Mutating a minibinder against a Burkholderiales plasmid stabilization protein

The target was a plasmid stabilization protein from Burkholderiales: MITVREFAYSARFAADLKSAPADVQSAVKEALRKLQTNPLAKSLRLHPLKGMPKPAIWKIDVFANKSWQISFEIVGDRAELKRLGTHKSIDRDPR

The starting minibinder was: MSEFEKLVEELRKFLSGVSYDEEKKVVFIAVDSYTDEEKTRILDLVFDNMPSEAIPGDRAAIFIGSEKGKKDFEEALASQ

All structures and effects on binding were predicted by computer, and none was measured.

1. The first round changed the binder from T to D at position 40, V to I at position 46 and I to V at position 64. T40 and V46, in helix 2, had no steady target contact, while I64, in strand 3, made a backbone hydrogen bond with target F7 and lay against Y9. Set against the starting design, the variant had superior predicted binding and became the template. D40 formed a salt bridge with target R33, I46 reached Y9, and V64 kept only the backbone bond. Binder F47 also gained target Q25 and L32, suggesting a better-seated helix.

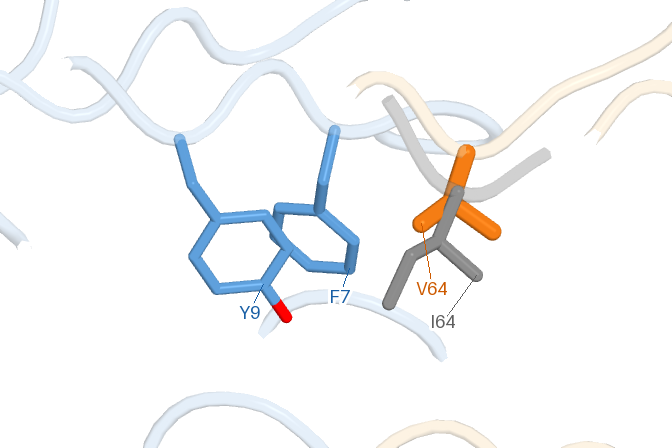
I to V at position 64 beside target F7 and Y9, with the old side chain gray, the new one orange and target residues blue. Throughout, dashed lines are the polar contacts of just the one model drawn; the discussion ignores those that don't recur across predictions.

2. D to T at position 40 reverted the residue paired with target R33. This was expected to leave the binder about as able to bind, and the template kept D40. T40 only grazed R33, so the salt bridge seemed to contribute little, and the earlier gain probably came from position 46, position 64 or both.

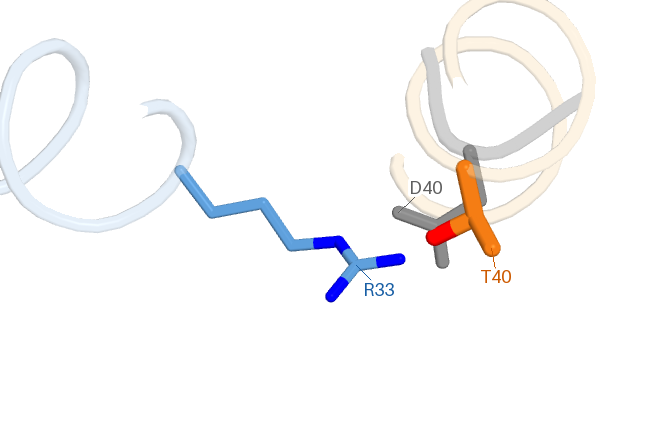
D to T at position 40, beside target R33.

3. This round combined L to Q at position 43, D to Y at position 44 and I to L at position 55. In helix 2, L43 rested on target R33 and D44 paired with K29, while loop residue I55 brushed target A11. Afterward, predicted affinity was far lower, and the template stayed. Q43 and Y44 both contacted target K29, but a hydrogen bond replaced the salt bridge. Binder I46 lost target Y9 and F47 lost L32, so both charge pairing and nonpolar packing may have suffered.

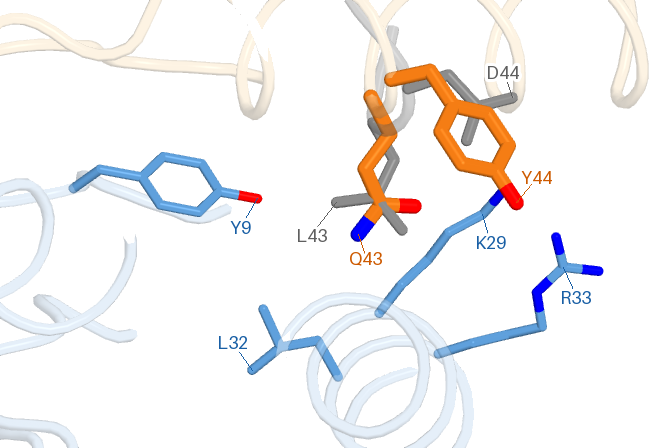
L to Q at position 43 and D to Y at position 44, with target Y9, K29, L32 and R33.

4. F to L at position 63 replaced a strand 3 ring that lay across target E6 and R78. The modelled grip loosened, and the mutation was dropped. L63 touched target A8 and R78, and the binder shifted, trading several helix 2 contacts for new ones. Leucine may have been too short to pack against E6.

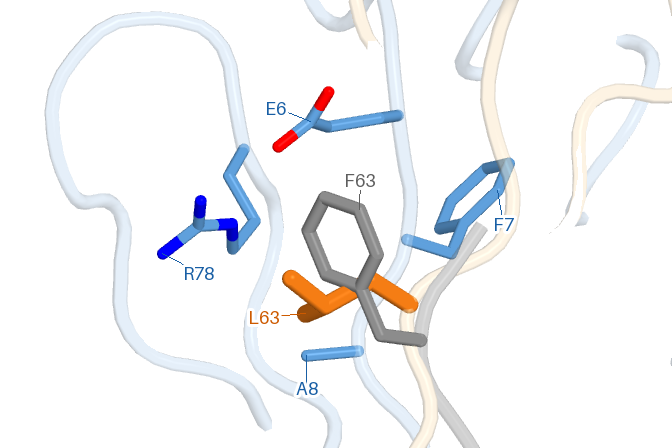
F to L at position 63, with target E6, F7, A8 and R78.

5. Next came E to T at position 3, D to W at position 44 and V to E at position 64. E3, in helix 1, and D44 formed salt bridges with target K18 and K29, and V64 bonded to the backbone of target F7. Compared with the template, predicted binding was far inferior, and nothing was kept. Both bridges disappeared, although W44 leaned on target S26 and K29 and E64 added a hydrogen bond to Y9. Leaving the lysines unpaired and placing a charge near nonpolar packing were both plausible costs.

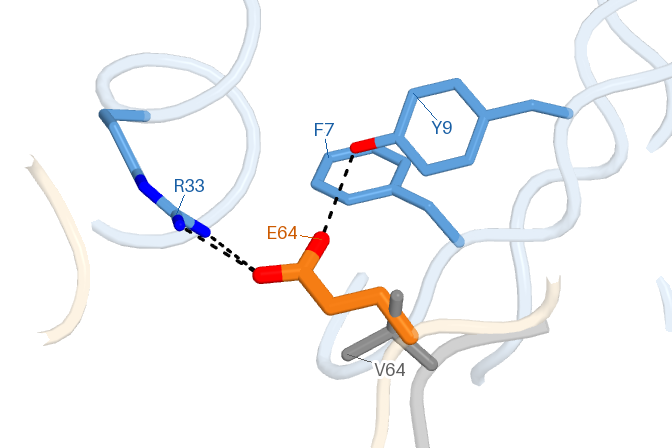
V to E at position 64, with target F7, Y9 and R33.

6. The mutations were S to Q at position 52, D to L at position 58 and I to L at position 62. In the loop, S52 touched target K18 and D58 skimmed S10 and A11, while strand residue I62 held target Y9 by both backbone and side chain. The variant was predicted to be less able to bind and was set aside. Q52 and L62 kept those partners and L58 settled on target A11, while binder L43 lost R33. These modest differences did not clearly explain the decline.

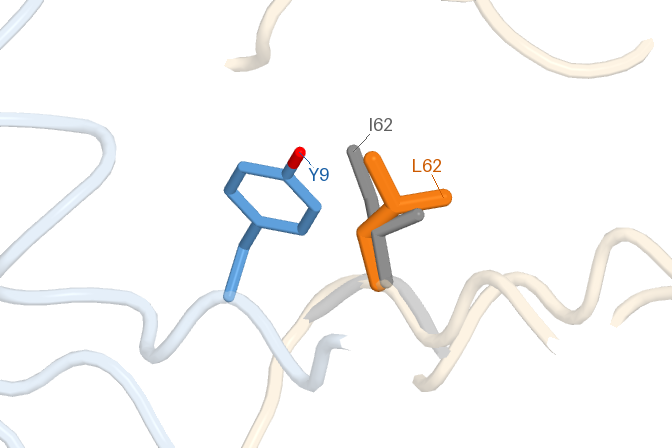
I to L at position 62, beside target Y9.

7. This round made L to Y at position 43, M to Y at position 50 and V to I at position 64. L43 contacted target R33, loop residue M50 met A14 and K18, and V64 bonded to F7. Computed affinity was much lower afterward, so the template stood. Y43 reached target K29 and Q36, Y50 kept its partners and I64 touched Y9. However, target Y9 lost its packing with binder I46 and its backbone bond with A61, suggesting that the added bulk disturbed the fit.

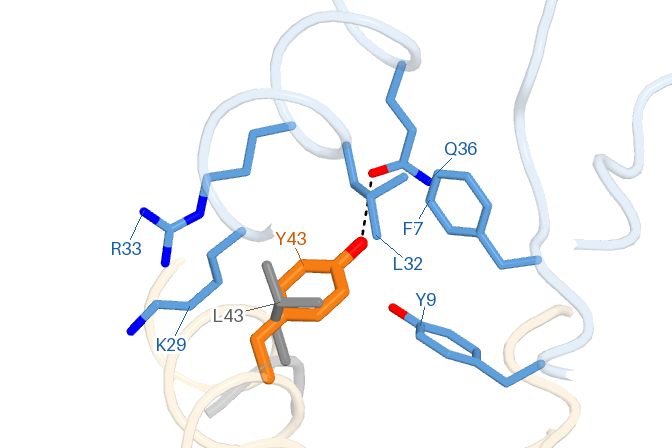
L to Y at position 43, with target residues including K29, R33 and Q36.

8. E to A at position 53, A to K at position 60 and S to D at position 66 all fell in loops. E53 had no steady partner, A60 lightly touched target A8 through A11, and S66 hydrogen-bonded to target E6. The predicted grip loosened greatly, and the set was discarded. K60 gained a backbone bond with target A11, but binder A61 lost its bond with Y9. D66 paired with target R5 yet sat near the negative E6, so repulsion and frayed strand pairing may have outweighed the gains.

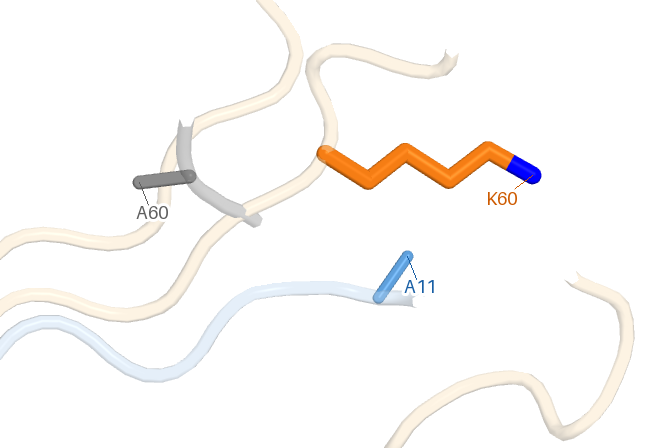
A to K at position 60 near target A11, with the old binder laid onto the new pose.

9. F to R at position 63 again replaced the ring spanning target E6 and R78. Against the template, predicted binding was essentially indistinguishable, and F63 stayed. R63 packed against both residues and formed a salt bridge with E6, perhaps offsetting repulsion from R78. The binder shifted with the same contact changes elsewhere as in round 4, so those alone were unlikely to explain leucine's result.

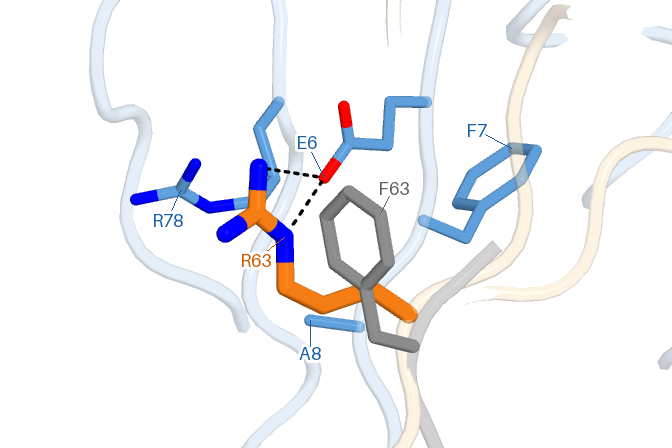
F to R at position 63, with target E6, F7, A8 and R78.

10. The next variant carried L to F at position 43, I to L at position 55 and I to E at position 62. L43 lay on target R33, I55 grazed A11 and I62 held Y9. The binder was expected to be far less able to bind, and the template remained. No reliable placement on the target emerged, so contacts could not be read. A charge in place of the nonpolar partner of Y9 was one possible cause.

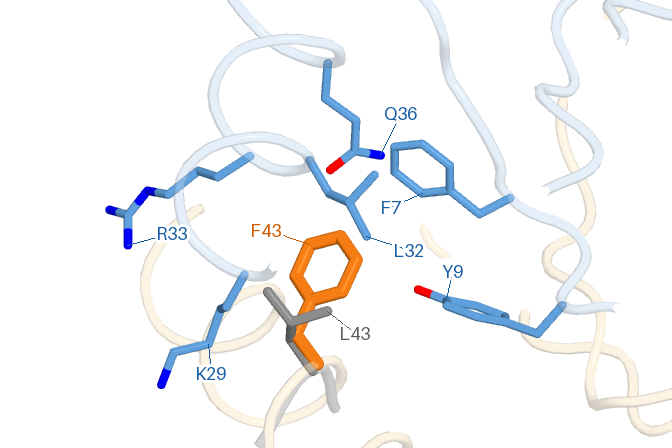
L to F at position 43, with target residues including K29, L32 and R33.

11. A to F at position 60, I to F at position 62 and F to L at position 63 clustered around strand 3. A60 skimmed target A8 through A11, I62 held Y9, and F63 covered E6 and R78. Modelled affinity fell sharply, and none was retained. F60 made only glancing contact, F62 kept its backbone bond but stopped packing on target Y9, and L63 exchanged E6 for A8 as the binder shifted. The drop exceeded that for L63 alone, so one or both new rings probably added to the cost.

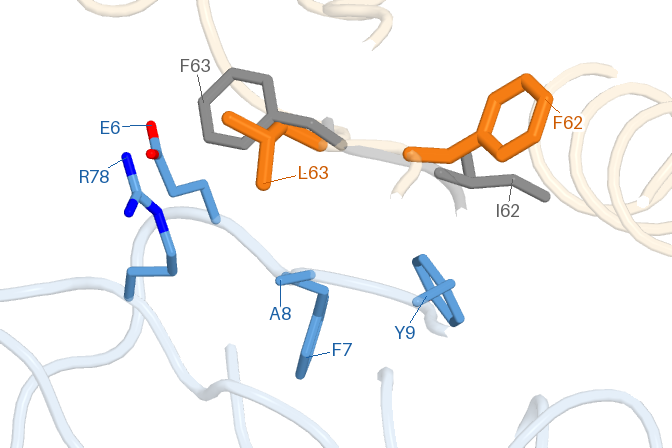
F to L at position 63 and I to F at position 62, with target residues including E6, Y9 and R78.

12. F to W at position 63 enlarged the ring lying on target E6 and R78. The computed grip became far looser, and F63 was kept. W63 contacted target A8 and R78, while binder F73, in helix 3, lost A8. Tryptophan and leucine both gave up E6, whereas phenylalanine and arginine covered it, suggesting that reaching E6 mattered more than being aromatic.

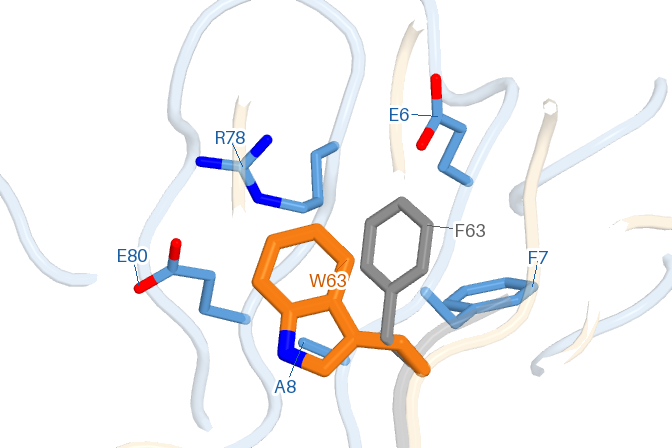
F to W at position 63, with target E6, F7, A8, R78 and E80.

13. This round joined I to R at position 46, S to Y at position 52 and F to W at position 73. I46 touched target Y9, S52 touched K18, and F73 rested on A8 and R78. Beside the template, predicted binding was far inferior, and the variant was dropped. Its position on the target was too uncertain to assign contacts. Charge near Y9 or crowding by the larger rings could have been responsible.

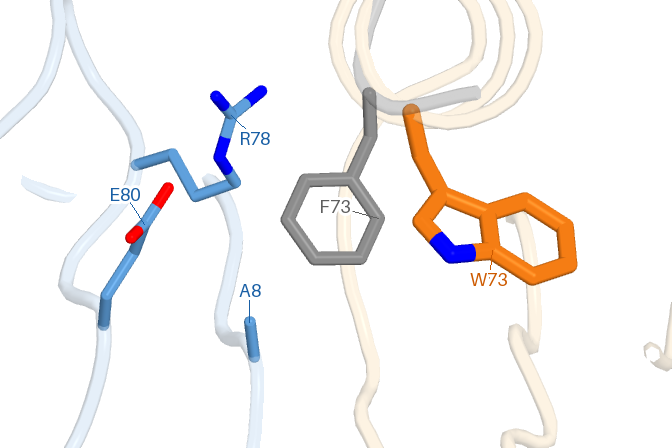
F to W at position 73 near target A8, R78 and E80, with the variant laid onto the template's pose.

14. S to D at position 52 altered a loop residue resting against target K18. The binder was predicted to remain about as able to bind, so S52 stayed. D52 formed a salt bridge with K18, and binder M50 also packed against that lysine. The cost of drawing charges away from water may have cancelled their attraction.

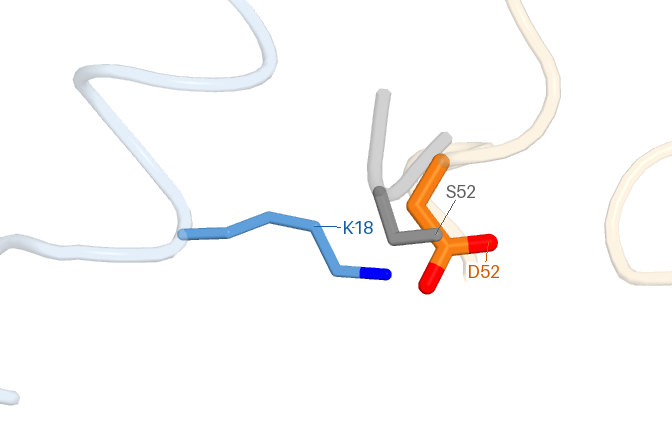
S to D at position 52, beside target K18.

15. The mutations were L to R at position 43, I to V at position 55 and A to L at position 61. L43 lay on target R33, I55 brushed A11, and A61 made a backbone bond with Y9. Predicted affinity was higher afterward, and this variant became the template. R43 stretched along target K29 and R33 and hydrogen-bonded to Q36, although binder D40 lost its salt bridge. L61 kept the backbone bond and added packing on target A11, which V55 still only grazed. Arginine's long, polar-tipped chain and leucine's extra nonpolar surface may each have helped, but neither was tested alone.

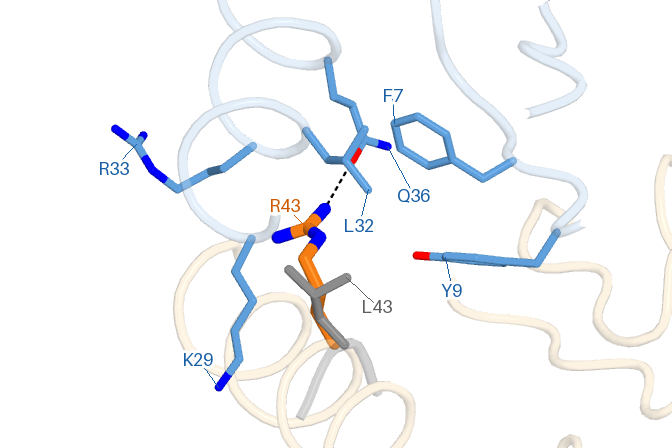
L to R at position 43, with target residues including K29, R33 and Q36.

16. A to K at position 54 changed a loop residue with no steady target contact. The predicted grip tightened, and the mutation was kept. K54 had no lasting partner either. Elsewhere, binder K39 gained target Q36, F47 lost Y9, and D58 lost hydrogen bonds to the backbone of A11 and R12. The contacts did not explain the improvement.

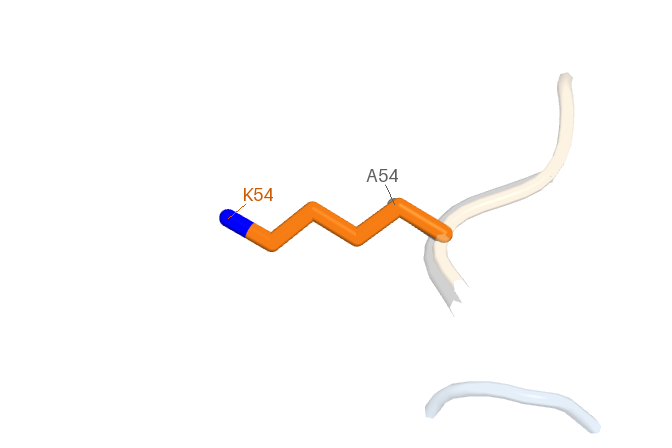
A to K at position 54, with no target residue close enough to draw.

The round 16 design was the best overall, with far stronger predicted binding than the start. It carried D40, R43, I46, K54, V55, L61 and V64: MSEFEKLVEELRKFLSGVSYDEEKKVVFIAVDSYTDEEKDRIRDLIFDNMPSEKVPGDRALIFVGSEKGKKDFEEALASQ

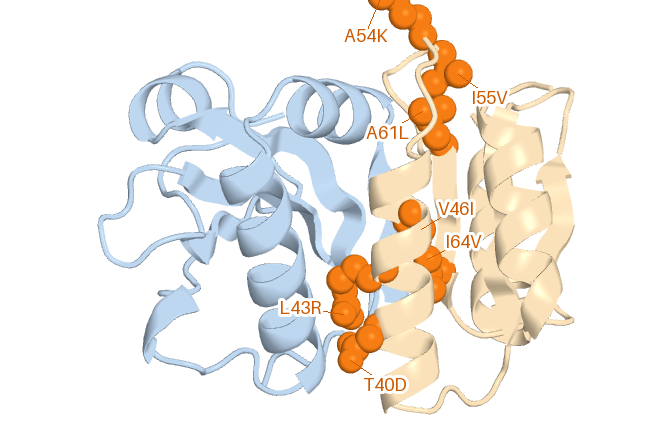
The final complex, with the target pale blue, the binder pale orange and side chains that differ from the start as orange spheres.

The predictions favored a binder that paired with the target's strand and packed against its helices. Binder positions 61, 62 and 64 supplied backbone bonds to target Y9 and F7, and the best design had aliphatic side chains at each. Nonpolar I46, M50 and I62 surrounded target Y9, while F47, never mutated, sat against target L17, V28 and L32. Position 63 suited phenylalanine or arginine, which spanned target E6 and R78, and disfavored leucine and especially tryptophan.

Around that core, the favored design had acidic residues at 3 and 44 facing target K18 and K29, arginine at 43 reaching Q36, serine at 66 bonding to E6, and lysine at 54 for no evident structural reason. Added salt bridges at 40 or 52 made little predicted difference. The predictions also argued against charges at 46, 62 and 64, an acid at 66, and aromatic rings at 43 or 44, though these appeared only alongside other mutations and could not be blamed individually.